# Design review of a nanobody against an archaeal PUA-like domain

The starting design was a 119-residue nanobody (VHH) modelled against the rRNA small subunit methyltransferase F RNA-binding PUA-like domain-containing protein of Candidatus Korarchaeum cryptofilum. All structures and binding effects described here came from computation, not experiment.

Target sequence: MKEFLEWVKDWFGSEISGVELFPSGKDKIRACSPEAKVEISNVFLRGVYVAKRAPYGFIISIEGSFIIGRSAKRHLVDLSESDFRRWMRGDYIELKLPEKGVYIVRYGEVFAGSGYYDGRVLRNLIPKVRTLEREG

Starting design: EVQLLESGGGLVQPGGSLRLSCAASGRTGSVDFMAWFRQAPGKERELVSEINWNDKIYYADSVKGRFTISRDNSKNTLYLQMNSLKPEDTAVYYCNAEYDEGDDIDDYWGQGTLVTVSS

In silico complex, binder last:
């Protein structure tokens, strides 16, 4: 948990507010309201999926991209309308970004998950089910 | 519960080829991502190649042009064709699959298959 919070602050320049973050299982981070945390056992507290550890850093969910991205100062990528439509279909986007690492994807006021930039390609980390819900 | 079983690793000379397989068994839902990772001694696990639910493919620069990822959905099997192998490809190769369980993401890892490239 401490590693994730330090990474969010250092990498995105973001301050988490309005939610409580907690570890879930061995590799996931979830969020809930502050009131829910006080009285709920882990079995009954599912929370909203925010992030998962991966070998290259953290994968950020769509909900996580909003929670982190709304106060982020760095490492947001704003897609054009045409690239955003491709992104929502699961495409990987070739573009030029300043650094390798995890970026939060934004289009206008919409936060659409995260991608990992390898220096040439932004890999799309959005699962299929989340894209179908947005199409629907 | 999903189980992943890798096979196809072994000892090969530089310039040789190997084909890795990863069979998925157990509960089979829609897979979102399947990938090959590798870990050399003393190094962190790194992504080698990935194929997503829309058949978009990624290769790490170090393997691009030499390795080919593919999958057979009818057999729930992921493949990695490795050509022109180099000593720096020596590593344990891991299969990884991510399944979407509604508002949660579950991922599974195989136990790994050793690839050694040495003369």

Numbering runs sequentially along each chain and follows no antibody scheme.

The binder's CDR2 lay against target residues R89 to Y92 and reached D118 and R123, while CDR1 met the target stretch from L125 to K128. An acidic CDR3 formed salt bridges with a basic patch made of target K28, R30, R46 and K52. The framework also took part, with binder L47 against target R123 and binder W109 against target P55. This design served as the first lead, and every replacement was made in the binder.

## 1. Y58W and I105V

The first candidate combined Y58W in CDR2 with I105V in CDR3 and ranked better than the starting design. Like the tyrosine, binder W58 rested against target Y92, D118 and R123 and hydrogen-bonded to D118, but with a broader ring. Binder V105 kept the backbone hydrogen bond to target K28, while its packing shifted from target P127 to Y49 and K52. Binder N54 also gained a hydrogen bond to target D91, and binder D104 a salt bridge with target K28.

This comparison could not divide the credit between the replacements. Both were carried forward in the new lead.

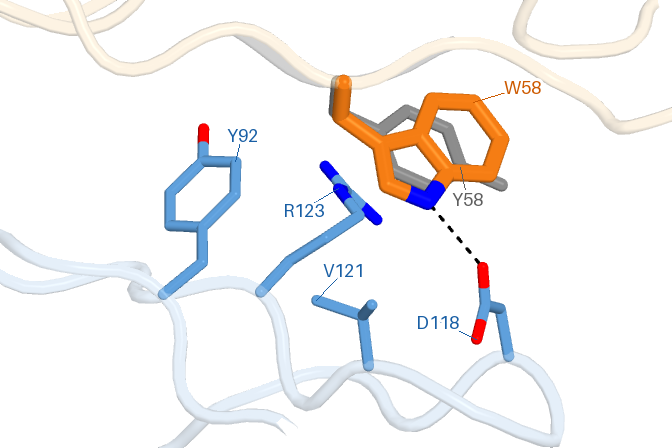
Y58W is shown with the old side chain in gray, the new one in orange, and target Y92, D118, V121 and R123 in blue. In every panel, a dashed line is a polar contact in that particular model; the description keeps to bonds found in a majority of the models.

## 2. W53T and N54Y

With W53T and N54Y together in CDR2, predicted binding was greatly reduced. In the current lead, binder W53 spread across target R89, G90, P127, K128 and T131 and hydrogen-bonded to the backbone of I126. Binder N54 bonded to target D91 and the backbone of R89.

The candidate could not be placed reliably on the target and was dropped. Losing the large indole or crowding the asparagine's site could each have been responsible.

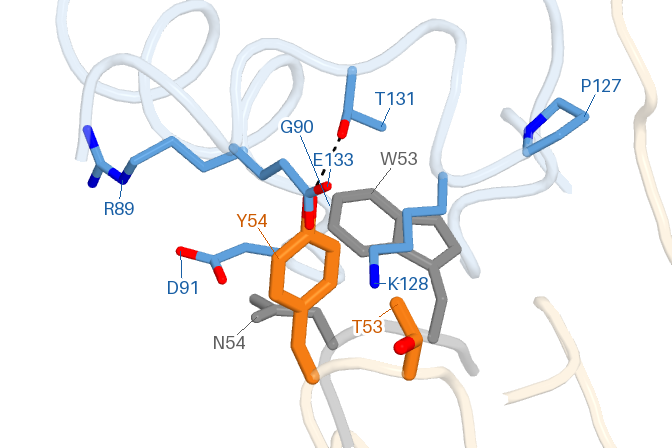
W53T and N54Y are shown among target R89, G90, D91, P127, K128 and T131.

## 3. N52Y

N52Y, also in CDR2, ranked far worse than the current lead. Binder N52 had hydrogen-bonded to the backbone of target G90, and with tyrosine there the model gave no dependable binding arrangement. A bulky ring probably could not fit where the short amide approached the target's main chain. The asparagine stayed.

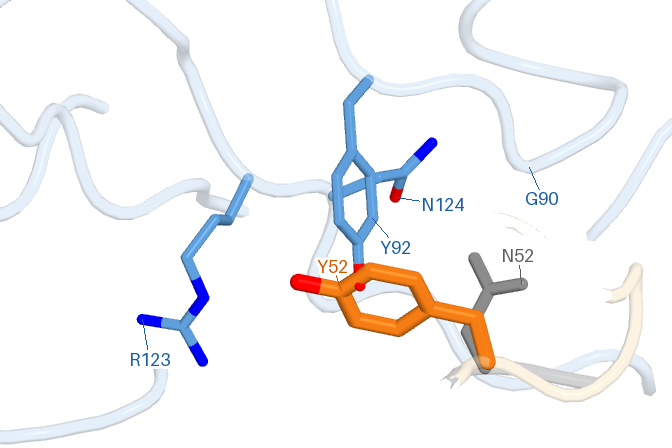
N52Y is laid onto the earlier design's pose, beside target G90, Y92, R123 and N124.

## 4. D103Y

The CDR3 replacement D103Y left predicted binding essentially unchanged. In the current lead, binder D103 hydrogen-bonded to target R30 through its own backbone, and tyrosine did the same, which may explain why the side chain mattered so little. A new contact between binder L47 and target Y56 brought no evident advantage, and the replacement was not kept.

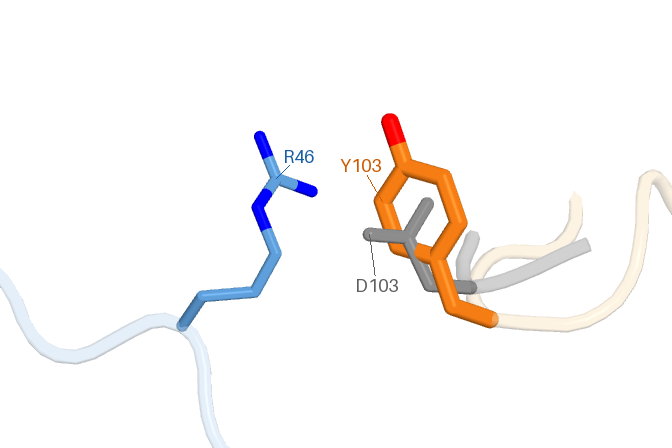
D103Y is shown with target R46.

## 5. S30E

Predicted affinity increased with S30E in CDR1. Binder S30 had only grazed target K128, whereas the glutamate formed a salt bridge with it. The longer side chain apparently brought a negative charge within reach of a lysine that serine could hardly engage. This candidate became the current lead, carrying S30E, Y58W and I105V.

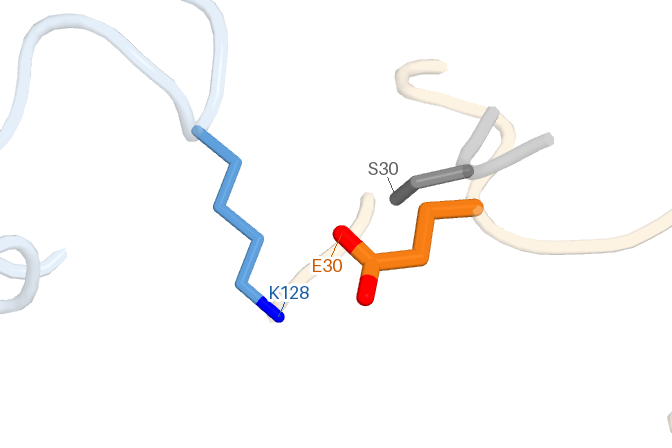
S30E is shown next to target K128.

## 6. G102E

G102E in CDR3 produced a predicted loss and was set aside. Binder G102 had made glancing contact with target Y49, V129 and R130. The glutamate merely brushed V129 and R130, without pairing with the arginine, and binder D104 lost a salt bridge with target R46. Glycine may have allowed a loop shape that positioned its neighbours well.

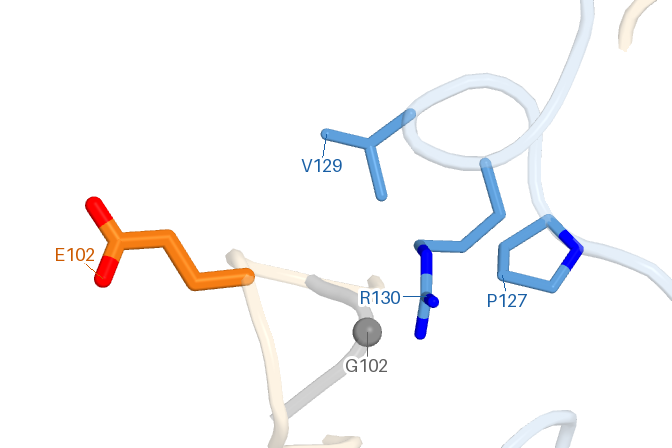
G102E is shown near target P127, V129 and R130.

## 7. N52G

The N52G candidate was expected to be a weaker binder than the current lead. Glycine gave up the hydrogen bond to the backbone of target G90 and made no lasting contact of its own. The effect spread along CDR2: binder W53 lost its contacts with target R89 and G90, and binder N54 traded its bond to the backbone of target R89 for one to G90.

Since both tyrosine and glycine had fared worse, the asparagine seemed to supply a suitable size as well as a bond that aligned the loop. It was retained.

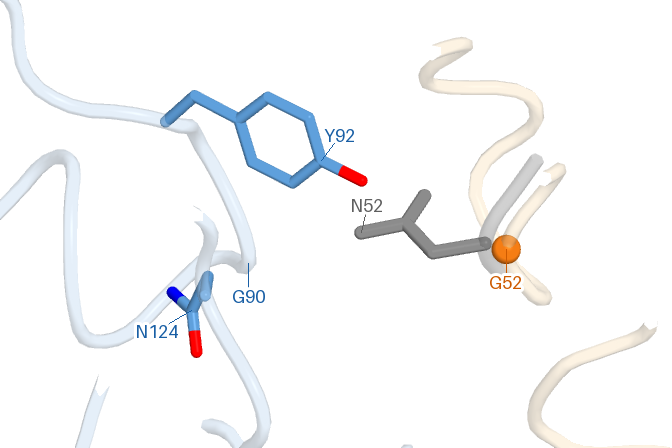
N52G is shown with target G90, Y92 and N124.

## 8. W58Y

W58Y restored the original CDR2 tyrosine, and predicted affinity decreased. Either ring lay against target Y92, D118 and R123 and hydrogen-bonded to D118, so those contacts did not explain the difference. Tryptophan may have covered the patch more fully, and with tyrosine, binder D61 came close to the like charge of target D118.

By isolating position 58, this reversal supported a role for tryptophan in the first candidate's predicted gain. W58 remained in the lead.

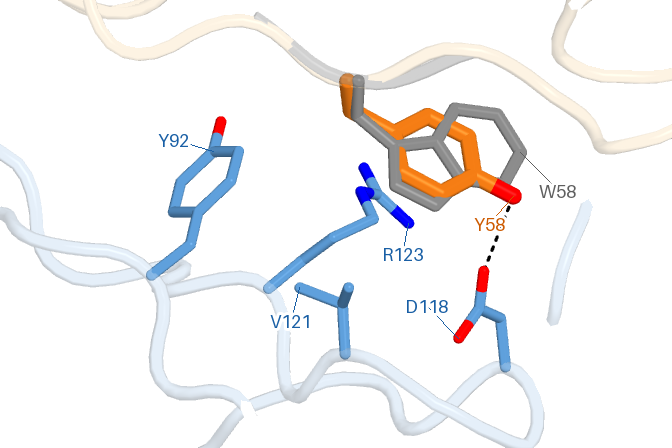
W58Y is shown against target Y92, D118, V121 and R123.

## 9. V105S

Predicted binding was reduced by V105S in CDR3. Binder V105 had nestled against target K28, Y49 and K52, with a backbone hydrogen bond to K28, but serine held no consistent contact. Binder D104 also lost its salt bridges with target K28 and R46. Added contacts, from binder E30 to target K128 and binder N52 to target Y92, did not compensate.

Valine's nonpolar branches probably steadied the loop against the tyrosine ring and the lysines' hydrocarbon stems. Valine was kept.

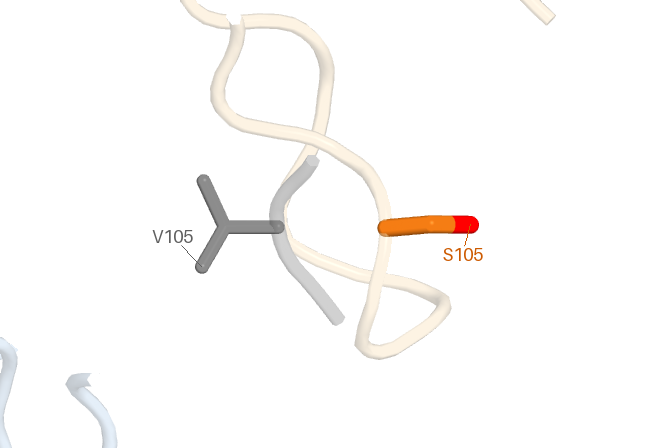
V105S is shown with the old binder laid onto the new pose and no target residue near enough to draw.

## 10. N52L and W53D

Pairing N52L with W53D in CDR2 brought a large predicted loss, and the lead stood. No trustworthy pose emerged. Leucine could not supply the side-chain hydrogen bond that binder N52 had made to target G90, and aspartate offered a small charged group where binder W53 had covered a broad surface. Either replacement might have been enough, and their effects could not be separated.

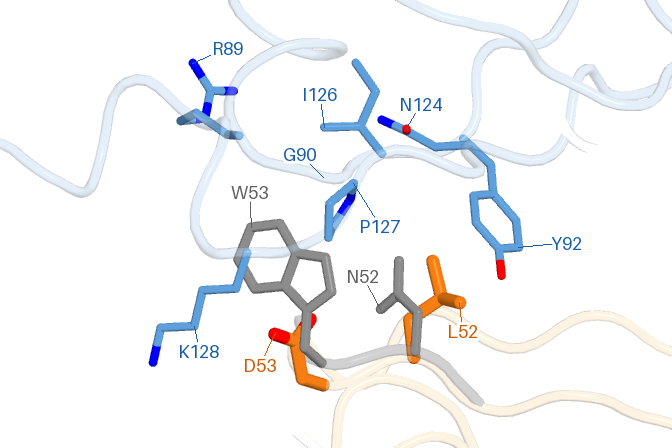
N52L and W53D are laid onto the earlier design's pose, among target R89, G90, Y92, I126, P127 and K128.

## 11. K56R

K56R in CDR2 ranked about level with the current lead and was not adopted. Both side chains lay against target D91 and Y92, and arginine added a salt bridge with D91. Lysine had formed that same bridge in the starting design, suggesting that either long, positive side chain could serve here.

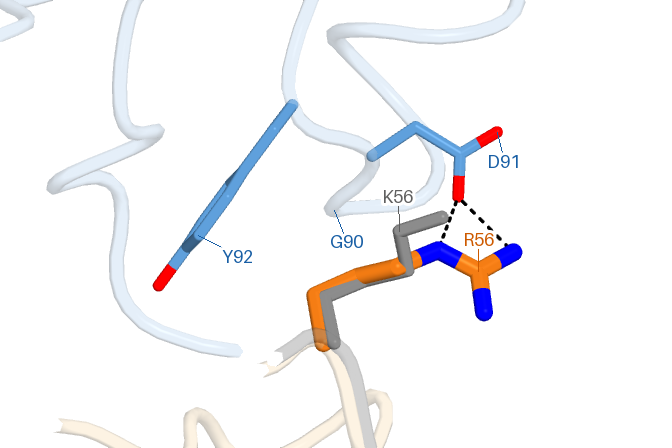
K56R is shown beside target G90, D91 and Y92.

## 12. F33Y

The candidate carrying F33Y in CDR1 ranked worse. Binder F33 had sat against the hydrophobic target residues L125 and I126, whereas tyrosine only skimmed target Y56 and R123. Binder V105 also lost its packing with target K28, although binder E50 and D100 gained contacts with target Y92 and V129, respectively. The added hydroxyl was probably ill suited to this nonpolar site, and the lead kept phenylalanine.

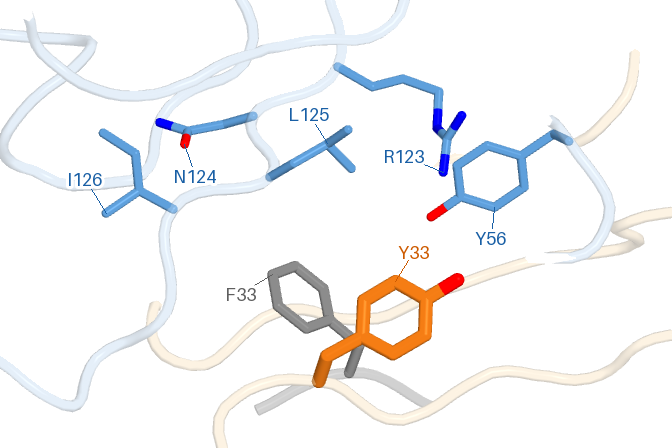
F33Y is shown with target Y56, R123, N124, L125 and I126.

## 13. D32N

With D32N in CDR1, predicted binding was improved. Asparagine preserved the aspartate's contact with target P127 and its hydrogen bond to the backbone of K128. Elsewhere, binder D100 shifted from target P127 to V129, and binder D107 settled against target K52. Binder E50 lost its hydrogen bond to target Y92, and binder W53 its contact with target P127.

These mixed changes gave no clear explanation, though a neutral amide may have been easier to bury beside the target backbone than a charge. D32N joined the current lead.

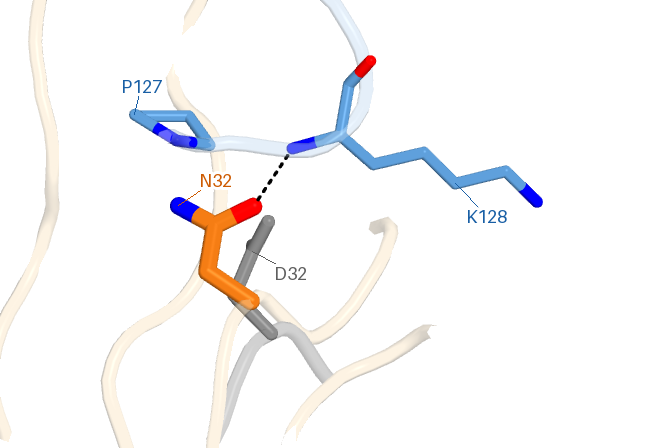
D32N is shown alongside target P127 and K128.

## 14. I57T and D103T

Combining I57T in CDR2 with D103T in CDR3 made no appreciable difference to predicted affinity. Binder position 57 had only marginal contact with target Y92 before and after. Binder D103 had brushed target Y49, and threonine extended that light contact to E63 and R130. Binder N32 lost its hydrogen bond to the backbone of target K128. Both replaced positions appeared peripheral, and neither threonine was carried forward.

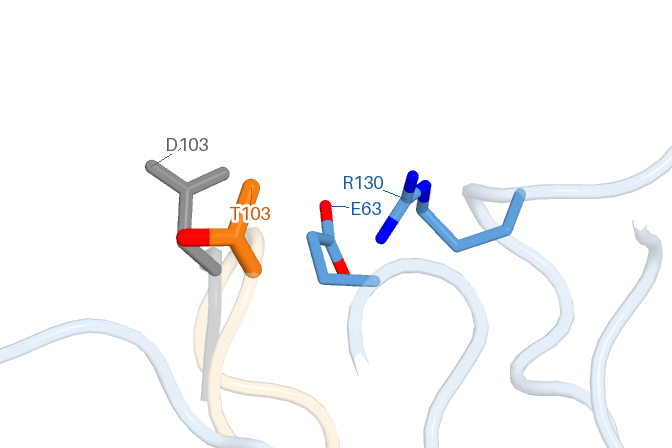
D103T is shown near target E63 and R130.

## 15. E30R

E30R in CDR1 was expected to make a much weaker binder. The arginine still touched target K128, but it put a positive charge beside the lysine where glutamate had formed a salt bridge. A restored hydrogen bond from binder E50 to target Y92 did not offset this.

The order at this position, glutamate above serine and far above arginine, pointed to charge as the deciding property. The lead kept E30.

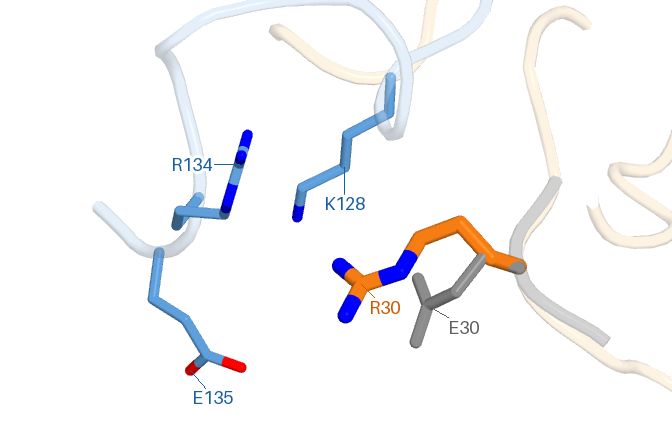
E30R is shown with target K128, R134 and E135.

## 16. D104E

Predicted binding stayed about the same with D104E in CDR3. Binder D104 had formed salt bridges with target K28 and R30. Glutamate kept the bridge to R30 and lay against K28 and Y49. Binder D103 now paired with target R30 as well, binder V105 touched target K52, and binder E50 bonded to target Y92. The basic patch seemed able to accommodate either acid, and the aspartate stayed.

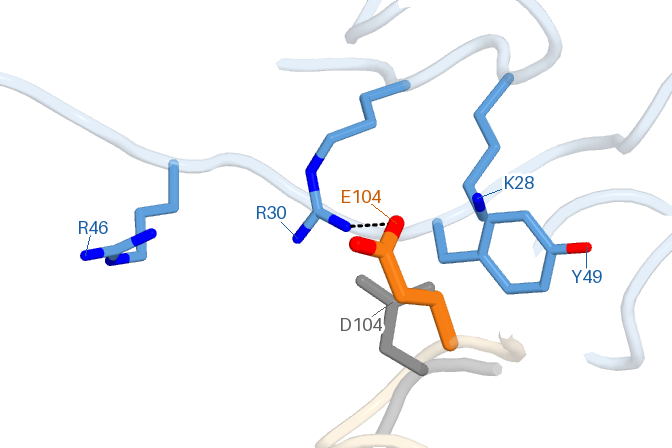
D104E is shown among target K28, R30, R46 and Y49.

## 17. K56Y and G102D

K56Y in CDR2 and G102D in CDR3 together decreased predicted affinity. The tyrosine remained against target D91 and Y92 but exchanged the lysine's salt bridge with D91 for a hydrogen bond. Binder D102 found no stable partner, whereas glycine had lightly touched target V129. The predicted loss came despite added contacts from binder E30 and E50 and relief of a like-charge approach between binder D107 and target D27.

Both the missing positive charge and the missing glycine were plausible causes, the latter in keeping with G102E. Neither replacement was retained.

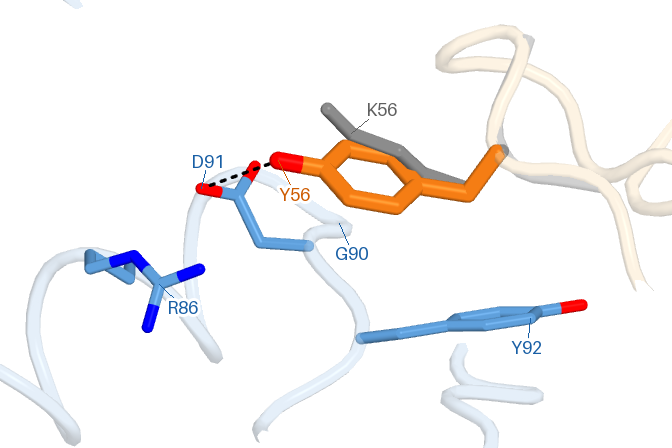
K56Y is shown beside target R86, G90, D91 and Y92.

## 18. D100I

D100I in CDR3 ranked worse than the current lead and was discarded. Binder D100 had rested against target V129, while isoleucine met P127 instead. Binder N32 lost its hydrogen bond to the backbone of target K128, although binder W53 regained target P127 and binder E50 bonded to target Y92. The same N32 bond had disappeared without penalty in candidate 14, so the contacts left this result largely unexplained.

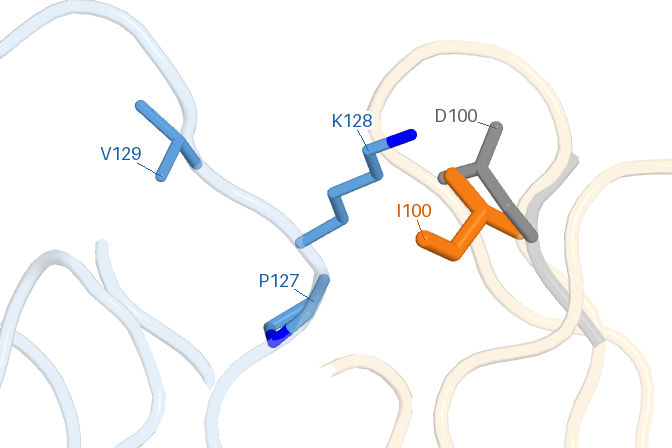
D100I is shown with target P127, K128 and V129.

## The final design and what the target favors

The best design was candidate 13, which carried S30E, D32N, Y58W and I105V. It ranked far better than the starting design, and its interface was predicted with confidence.

Final design: EVQLLESGGGLVQPGGSLRLSCAASGRTGEVNFMAWFRQAPGKERELVSEINWNDKIWYADSVKGRFTISRDNSKNTLYLQMNSLKPEDTAVYYCNAEYDEGDDVDDYWGQGTLVTVSS

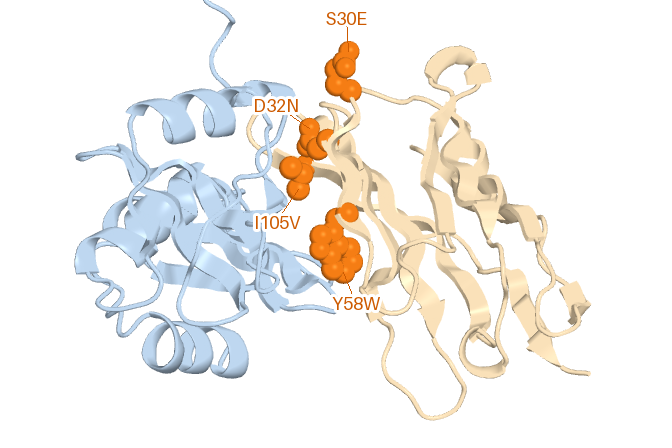
The whole final complex is shown with the target in pale blue, the binder in pale orange and the side chains that differ from the start as orange spheres.

In CDR2, the predictions favored a compact hydrogen-bonding asparagine at binder position 52, facing the backbone of target G90, and tryptophan at 58 over target Y92, D118 and R123. Binder W53 and N54 held the region around target R89 to D91, though neither was replaced alone. Lysine or arginine at binder position 56 suited target D91.

In CDR1, they favored an acid at position 30 for target K128, a neutral amide at 32 beside target P127, and phenylalanine at 33 against target I59 and L125. In CDR3, they favored aspartate over isoleucine at 100, glycine at 102, either acid at 104 for the target's basic patch, and a nonpolar residue such as valine at 105 against target Y49. Binder positions 57 and 103 tolerated the replacements tried.

The predictions argued most strongly against a positive charge facing target K128, a bulky ring at binder position 52, and the paired CDR2 replacements that removed W53. They also disfavored stripping the side chain from binder position 52, introducing a hydroxyl at 33 or 105, and putting an acid in place of the glycine at 102.